Interviewer: The target is a GRAM domain-containing protein from Curtobacterium: MNGSRGDAERERLDAALLAEEVVLSVAEAKTIIPSTKGLLAITAARVIYTSKRRSWTADLHQAATVSLTRERSRGTIRITSASHVEVFSAKWDAASDLVNVLLTQQAALAEASP

The starting antibody Fv, numbered sequentially along each chain, is: VH: QVQLVQSGAEVKKPGSSVKVSCKASGGTFSNHIFSWVRQAPGQGLEWMGWIIELTGKANYAQKFQGRVIITADESSNTAYMELNSLKSEDTAVYYCAKLVLLNVKIGGQRKLVAGEIWGQGTMVTVSS VL: DIVLTQTPLSLPVSLGDQASISCRSSQSLVNSYGYSAFHWYLQKPGQSPKLLIYKISNRASGVPDRFSGSGSGTDFTLKISRVEAEDLGVYFCSQRDYGLHYTFGAGTKLELK

In silico complex, binder last:
């Protein structure tokens, strides 16, 4: 990502990372309510969303279900944790890649839990 | 409890293909990963590959790359394994297995714990 | 490639005996979380493999406490304190990496003398 907008988006994401936390997959994503544009990232242990006006995180071992639906060239990712649903829209290829990484990391974490 | 039910036994000629199905039913379907494992008569277990049902992304063991196609139908919660260019060495019982993520209460907290369910197996015999 | 080597390949016993089965990995099985995805399966004649012990030492649901698993790094052991007839069959060790790629040992047949 080039330009000052892309730098600012990545800078917000980097600030939300824990020490030595590594991003495994990241893409531009939009929220629906409220409508925001930001970055959705998967690490080994977390899902992280950052934008100018909001941020959200969830531990992968606490993310109960994930769904993915396609509308033309976009994917809608729904992450249900406890009683909360977070909904993200991204380009289809990006959404698919994010979900693949999320599910493989979630499975690995579930095996790592005591 | 989740159950995996596989399609019936098949007898095939060398050079043909076989497609085995694996339907998950019962329980909560919070996991999306099917694996395929085979066992030749008198032999050990051999992993063939897996699929993430939700995205259709499959990953294959190197030995089977180019001969195996693993697919899934999310709406019917069914995975398929197709093995092409069959040889007598492909005579085996073919098993599906599903990674099951269970929501378990541990010390007052809800956590996801991995489990695994196996199908009953499908005998595929390749003979002239 | 990770190789799992089981010993012995055949273990003749009398009912009531203690039994011990070893599995050695060609590489350490500790992931970045300090966890090993090392499991034991039992396959009885004419049946599919069934999970017996998961994560080295945790008994699967319905598995009697006469079964215990131990080990770390590269060396793993399954023990049966008093063998019963229902324990006869083939025992497999397995590991699963981050890509959910399975590796199995060759198996140990627990059988009557």
């Amino acid at each position: 990502m080039n330009g000052s907008r892309g730098d600012a988006e990545r800078e917000r994401l980097d600030a939300a990372l824990l020490a030595e936390e590594v991003v495994l997959s990241v893409a531009e994503a939009k929220t629906i309510i409220p409508s925001t544009k930001g970055l959705l990232a998967i690490t080994a242990a977390r899902v992280i969303y950052t934008s100018k006006r909001r941020s959200w995180t969830a531990d992968l071992h606490q993310a109960a279900t994930v769904s993915l639906t396609r509308e033309r060239s976009r994917g809608t990712i729904r992450i249900t944790s406890a009683s909360h649903v977070e909904v993200f829209s991204a380009k289809w290829d990006a959404a698919s890649d994010l979900v693949n990484v999320l599910l493989t990391q979630q499975a690995a974490l579930a095996e790592a839990s005591p | 409890q989740v159950q995996l039910v596989q399609s019936g036994a098949e007898v095939k000629k060398p050079g043909s293909s076989v497609k085995v199905s694996c339907k998950a039913s019962g329980g909560t379907f919070s996991n999306h990963i099917f694996s395929w494992v085979r066992q030749a008569p008198g032999q050990g277990l051999e992993w063939m590959g897996w699929i993430i049902e939700l995205t259709g992304k499959a990953n294959y063991a190197q030995k089977f790359q180019g001969r195996v196609i693993i697919t899934a139908d999310e709406s019917s919660n069914t995975a398929y394994m197709e093995l092409n260019s069959l040889k007598s060495e492909d005579t085996a019982v073919y098993y599906c297995a599903k990674l099951v993520l269970l929501n378990v209460k541990i010390g007052g907290q809800r956590k996801l714990v991995a489990g695994e369910i196996w199908g009953q197996g499908t005998m595929v015999t390749v003979s002239s | 490639d990770i190789v799992l080597t089981q010993t012995p390949l055949s273990l003749p016993v009398s009912l009531g005996d203690q039994a011990s089965i070893s599995c050695r990995s060609s590489q350490s099985l500790v992931n970045s979380y300090g966890y090993s995805a090392f499991h034991w399966y039992l396959q009885k004649p004419g049946q599919s493999p069934k999970l017996l012990i998961y994560k080295i030492s945790n008994r699967a649901s319905g598995v009697p406490d006469r079964f215990s698993g131990s080990g770390s790094g590269t060396d793993f052991t399954l023990k049966i304190s008093r063998v019963e007839a229902e324990d006869l069959g083939v025992y497999f060790c397995s590991q699963r990496d981050y890509g959910l790629h399975y590796t199995f040992g060759a198996g140990t047949k627990l059988e009557l003398k």

Designer: All structures and binding effects here are computed predictions, not measurements.

Interviewer: Is heavy-chain L101I with light-chain N31S/Y35P/D97T an improvement or a regression?

Designer: Neither; predicted binding is on par, so the start remains the working design. Branching closer to the backbone, heavy-chain I101 meets target A107 instead of Q106. Light-chain P35 only grazes target A112, where tyrosine rested. The other two positions make no lasting contact.

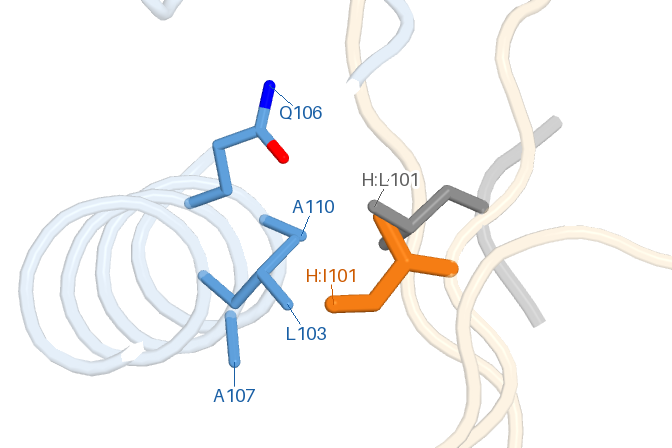
Heavy-chain L101I near target Q106 and A107, with the old side chain gray, the new orange and target residues blue. Only one of the repeated predictions is pictured each time, with dashes for its possible hydrogen bonds; the description keeps to bonds found in a majority of the models.

Interviewer: What is the expected outcome of heavy-chain L54I/L99T?

Designer: Binding is predicted to diminish. Heavy-chain L54 skimmed a largely hydrophobic target patch around L68, V99 and L103, while heavy-chain L99 leaned on target A107. Polar threonine may suit that alanine less, but the mutant has no reliable pose to show which swap matters.

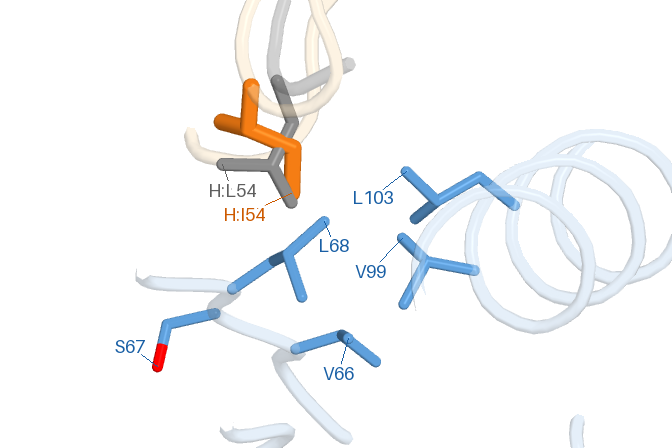
Heavy-chain L54I beside target L68, V99 and L103.

Interviewer: Judge heavy-chain L54Y/I106W/V113M with light-chain K55H: does predicted binding drop?

Designer: Yes, predicted binding drops sharply, and the pose is uncertain. Light-chain K55 hydrogen-bonded to the target backbone at A110, E111 and S113, which shorter histidine might not reach. Tyrosine could also crowd the hydrophobic patch.

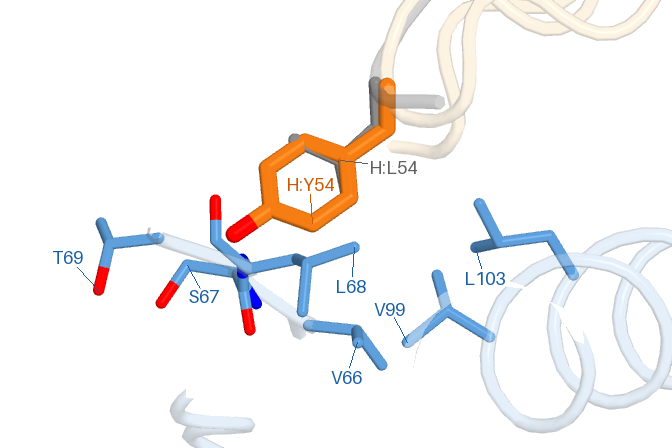
Heavy-chain L54Y laid onto the earlier pose, near target L68, V99 and L103.

Interviewer: Does heavy-chain A58P/L102Y/R110P/K111R improve on the working design or fall behind?

Designer: It is a large predicted improvement and becomes the working design. Direct contacts explain little: heavy-chain P58 and Y102 have no steady partner, and P110 and R111 only brush the target. The pose shifts, however, bringing heavy-chain W50, I52 and T55 against target N100, L103 and S96, respectively, while some other contacts go. The prolines may favor this fit by restricting the backbone.

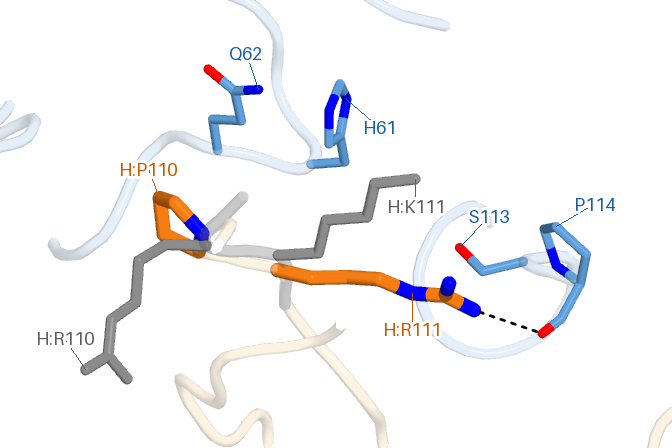
Heavy-chain R110P/K111R with target H61, Q62, S113 and P114.

Interviewer: What should we expect from heavy-chain N31L/R111N/L112A?

Designer: Predicted binding is weaker. Heavy-chain L112 lay against target Q106 and shared a backbone hydrogen bond with target H61; alanine keeps neither. Heavy-chain L31 still meets target L103, and heavy-chain N111 stays peripheral. Packing also changes elsewhere, so the cause may be distributed.

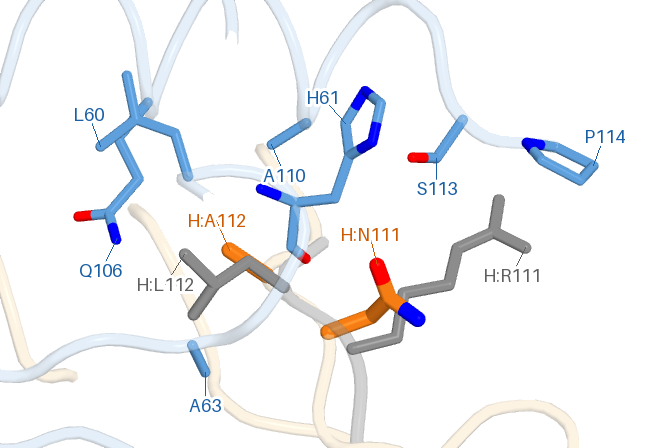
Heavy-chain R111N/L112A near target H61, A63 and Q106.

Interviewer: Is binding expected to fall with heavy-chain I52Q/A114R and light-chain K55Y?

Designer: Yes, steeply in the prediction, and no dependable pose emerges. Heavy-chain I52 nestled against target N100 and L103, where polar glutamine may fit poorly. Bulky arginine and tyrosine could also disturb the fit along the target's tail, from A110 to S113.

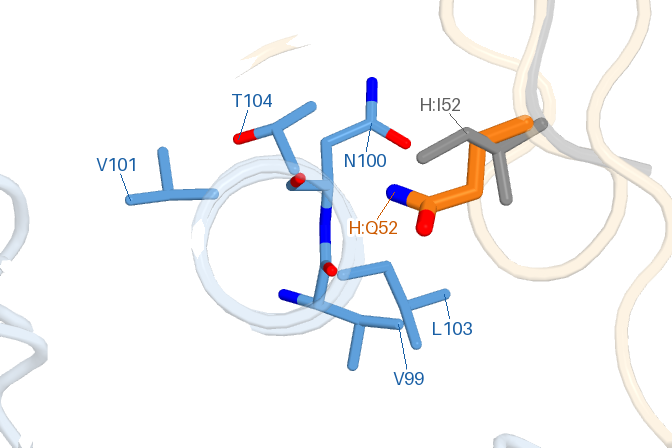
Heavy-chain I52Q laid onto the earlier pose, beside target N100 and L103.

Interviewer: Is heavy-chain L54I/G115S a step forward or back?

Designer: Forward, by prediction, and both swaps are kept. Heavy-chain residue 54 moves from target S67 and L68 to V99 and L103, good hydrophobic partners for isoleucine. Heavy-chain S115 just reaches target S113. L54I fared worse alongside L99T, so its companions or the shifted pose seem to matter.

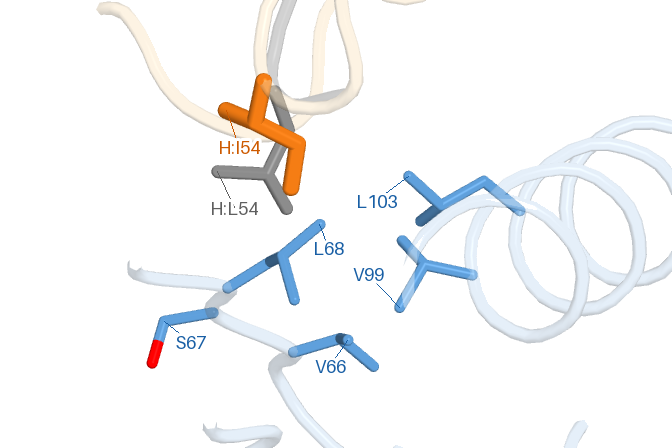
Heavy-chain L54I among target S67, L68, V99 and L103.

Interviewer: What is the likely result of heavy-chain E53P/A114S with light-chain A37Q?

Designer: Binding is predicted to improve, and this becomes the working design. Light-chain Q37 reaches target A108 and hydrogen-bonds to its backbone, which alanine's side chain cannot do. Heavy-chain S114 keeps the backbone pairing with target E111 and S113. Heavy-chain P53 has no steady contact, but neighboring I54 returns to target L68, and heavy-chain N31 bonds to the backbone of target V66.

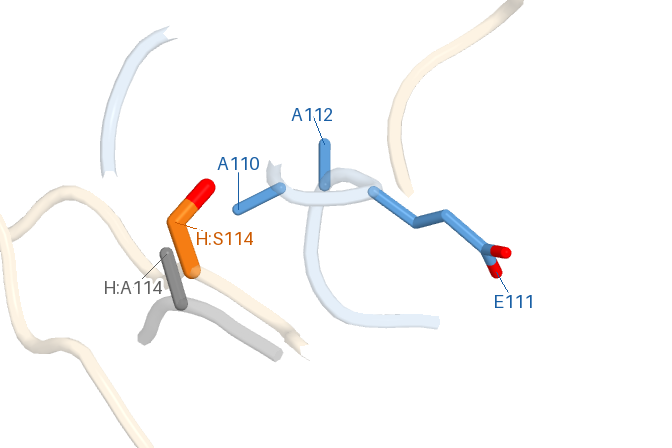
Heavy-chain A114S alongside target A110, E111 and A112.

Interviewer: Take heavy-chain L112I with light-chain Y54W: does modelled binding drop?

Designer: No, predicted binding holds steady, and neither swap is kept. Isoleucine preserves the contacts with target Q106, A110 and E111 and adds H61. Tryptophan covers target E111 and A112 as tyrosine did. Similar chemistry appears to do a similar job.

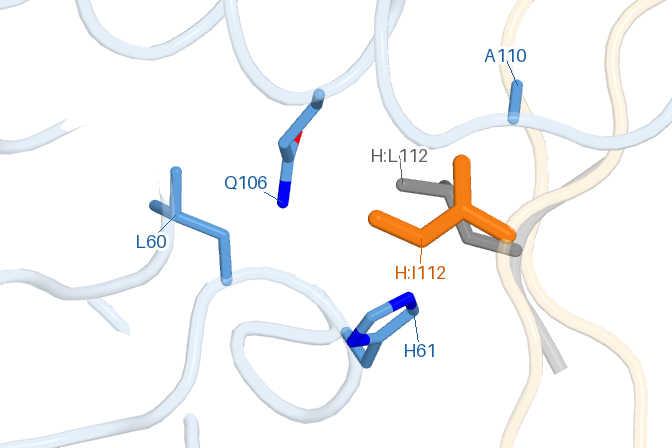
Heavy-chain L112I with target H61, Q106 and A110.

Interviewer: Is heavy-chain T55S with light-chain Y33F/Q37T an improvement or a regression?

Designer: A predicted regression. Without threonine's methyl, heavy-chain S55 still hydrogen-bonds to target N100 but loses its snug fit against V99 and N100. Light-chain T37 seems too short to reach target A108. Light-chain F33 settles against target E21 and A44, apparently without compensating.

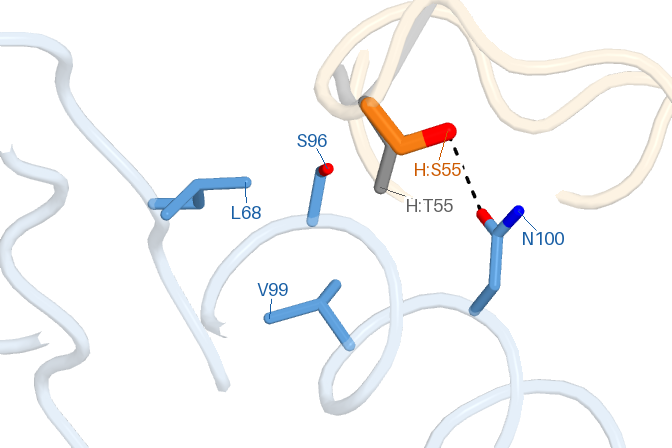
Heavy-chain T55S beside target S96, V99 and N100.

Interviewer: What is expected of heavy-chain W50Y with light-chain Y54L?

Designer: Computed binding diminishes. The smaller ring of heavy-chain Y50 keeps target T104 but loses N100, and heavy-chain K57 loses its backbone bond to that asparagine. Light-chain L54 retains target E111 and A112, so the heavy-chain swap is the likelier cause.

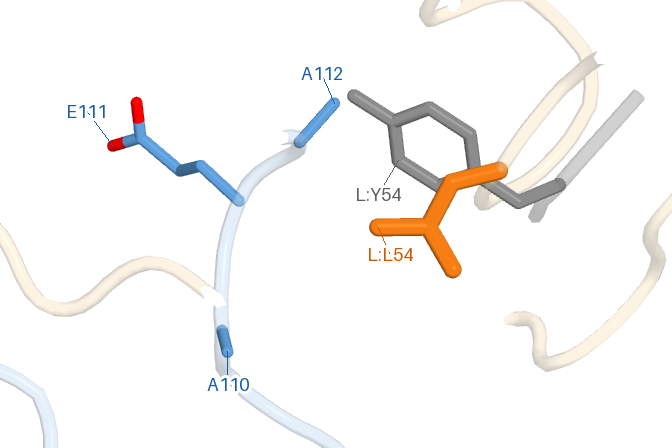
Light-chain Y54L near target A110, E111 and A112.

Interviewer: Does heavy-chain I52L with light-chain Y54F reduce predicted binding?

Designer: Yes, predicted binding falls a long way. Both residues keep their target partners, N100 and L103 for leucine, E111 and A112 for phenylalanine, so direct contacts don't explain it. Leucine's different branching may displace its loop, since heavy-chain T55 loses target V99 and its hydrogen bond to N100.

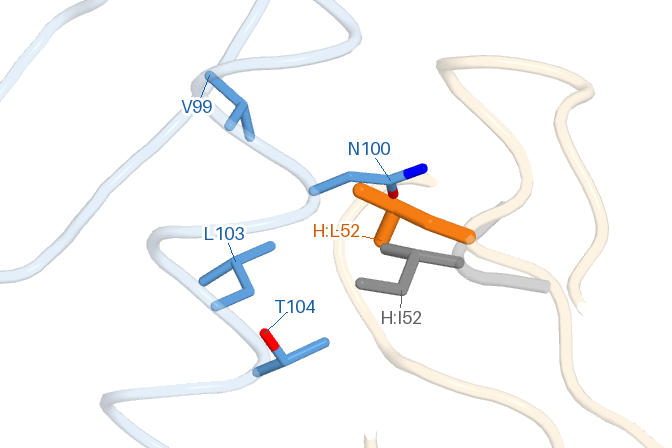
Heavy-chain I52L beside target N100 and L103.

Interviewer: Is heavy-chain L101V with light-chain Y54G/Y98Q a gain or a loss?

Designer: A predicted gain, and all three carry forward. Heavy-chain V101 still fits against target Q106 and A107. Light-chain Q98 keeps target L24 and bonds through its backbone to target Q105. Light-chain G54 gives up the ring's contacts, perhaps letting the chains settle differently: light-chain S61 now bonds to the target backbone at S113, and heavy-chain N103 does so at target H61.

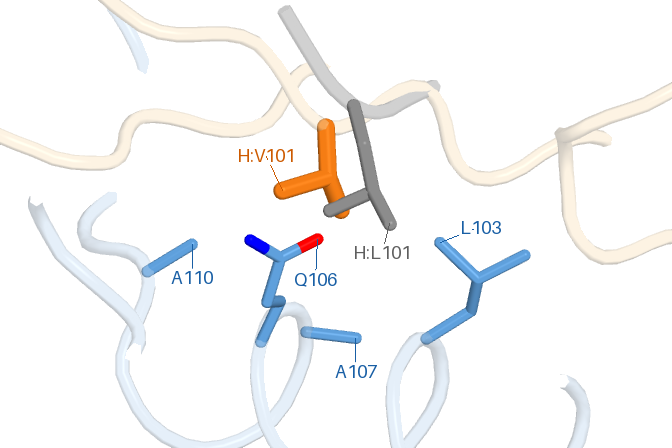
Heavy-chain L101V near target Q106 and A107.

Interviewer: What is the outlook for heavy-chain L112Y with light-chain K55I/Q98K?

Designer: Binding is predicted to be much weaker. Light-chain K55 donated hydrogen bonds to the target backbone at A108, L109 and A110, where a helix ends and exposed carbonyls suit a positive charge. Isoleucine cannot do that. Light-chain K98 also loses the bond to target Q105. Heavy-chain Y112 adds hydrogen bonds to target L60 and Q106, but these don't rescue the mutant.

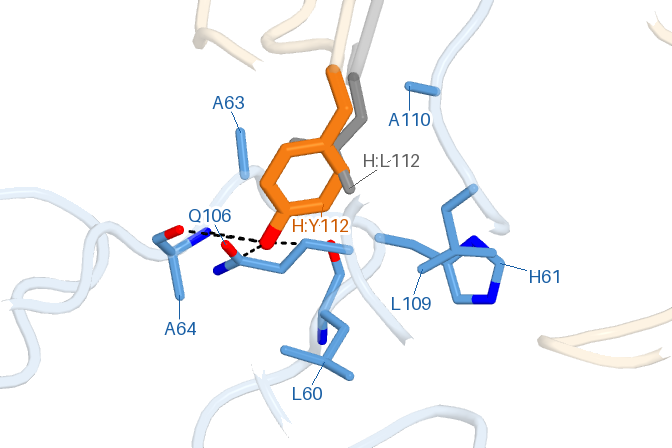
Heavy-chain L112Y among target L60, Q106, L109 and A110.

Interviewer: Judge heavy-chain I54S/S114D: does computed binding drop?

Designer: Yes, the predicted drop is large, with no trustworthy pose. Serine removes the hydrophobic bulk that lay against target S67 and L68. Aspartate puts a negative charge where the binder's backbone paired with target E111, possibly repelling that glutamate.

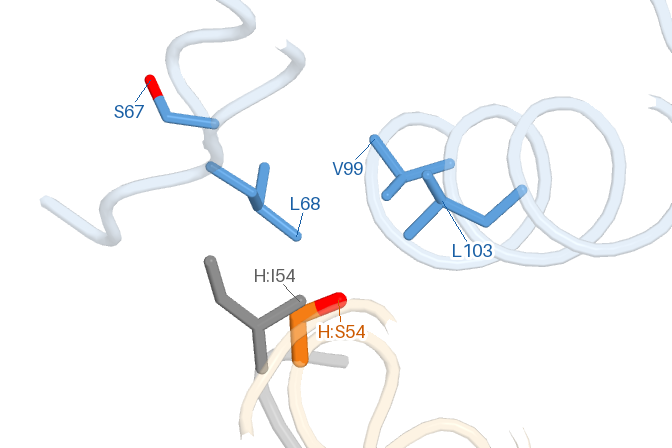
Heavy-chain I54S laid onto the earlier pose, near target S67 and L68.

Interviewer: Is heavy-chain V101I/L112G better or worse?

Designer: Neither; it is predicted to match the working design, which stays. Glycine surrenders leucine's packing but keeps the backbone bond to target E111 and adds one to H61. Isoleucine extends to target A110, and heavy-chain N103 engages target A63. These gains may offset the missing side chain.

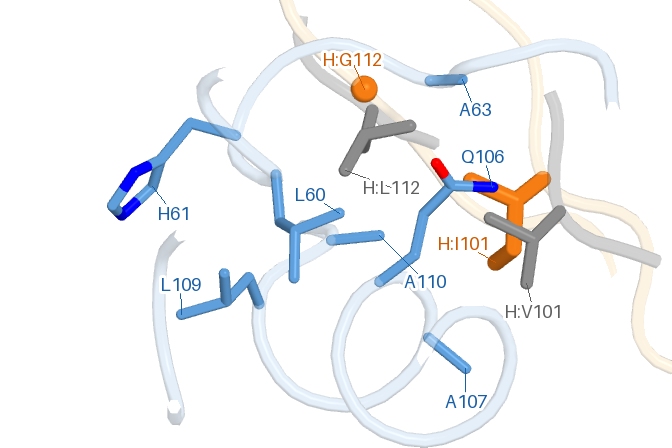
Heavy-chain V101I/L112G with target H61, Q106, A107 and A110.

Interviewer: What do you expect from heavy-chain Y102K/R111K with light-chain Y33K?

Designer: Predicted binding is about the same, so the swaps are not adopted. The lysines give up, respectively, a hydrogen bond to target S113, a salt bridge with target E111 and contact with target A44. Those may be dispensable, or balanced by new packing against target S113 and A107.

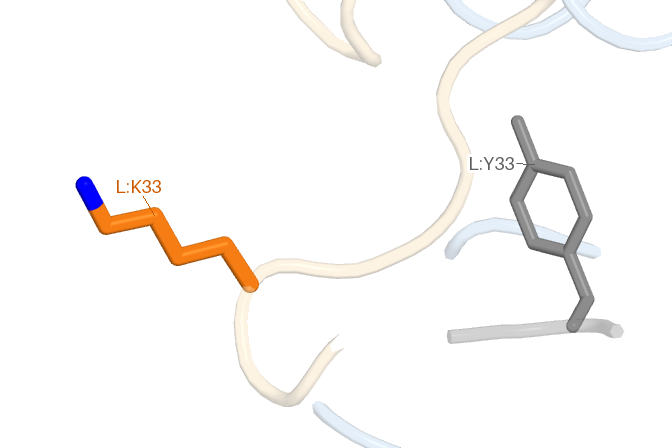
Light-chain Y33K, with the old binder laid onto the new pose and no target residue close enough to draw.

Interviewer: Which design comes out best overall?

Designer: The one carrying heavy-chain E53P/L54I/A58P/L101V/L102Y/R110P/K111R/A114S/G115S and light-chain A37Q/Y54G/Y98Q. Its interface is confidently modelled, and it is predicted to bind far better than the start: VH: QVQLVQSGAEVKKPGSSVKVSCKASGGTFSNHIFSWVRQAPGQGLEWMGWIIPITGKPNYAQKFQGRVIITADESSNTAYMELNSLKSEDTAVYYCAKLVVYNVKIGGQPRLVSSEIWGQGTMVTVSS VL: DIVLTQTPLSLPVSLGDQASISCRSSQSLVNSYGYSQFHWYLQKPGQSPKLLIGKISNRASGVPDRFSGSGSGTDFTLKISRVEAEDLGVYFCSQRDQGLHYTFGAGTKLELK

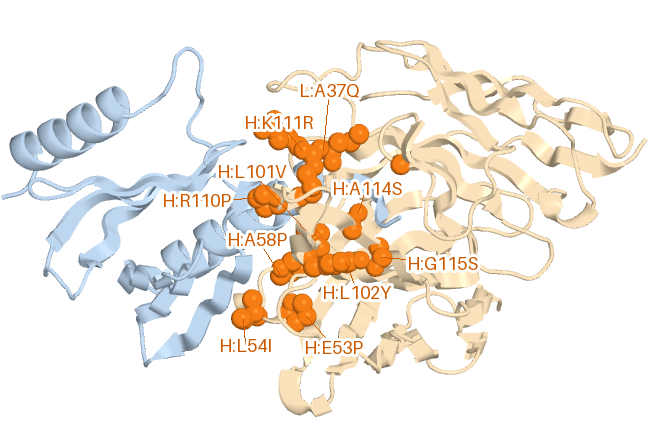
The final complex, with the target pale blue, the binder pale orange and side chains that differ from the start as orange spheres.

Interviewer: What does this target want from a binder?

Designer: The predictions favor close packing along its last helix and backbone hydrogen bonds along its tail. Because swaps came in groups, individual preferences are inferences.

Around target L68, V99, N100, L103 and T104, the predictions favor a large aromatic at heavy-chain 50, isoleucines at 52 and 54, and threonine at 55, offering both methyl and hydroxyl. Target Q106 and A107 suit a modest aliphatic residue at heavy-chain 101. The target backbone from A108 to A110 suits long hydrogen-bond donors, light-chain Q37 and K55. Target E111 and S113 pair with the heavy-chain backbone around 112 and 114, where 114 is best kept small and 112 can be leucine, isoleucine or, in one combination, glycine.

The predictions argue against replacing light-chain K55, reshaping heavy-chain I52, putting serine or tyrosine at heavy-chain 54, or charging heavy-chain 114.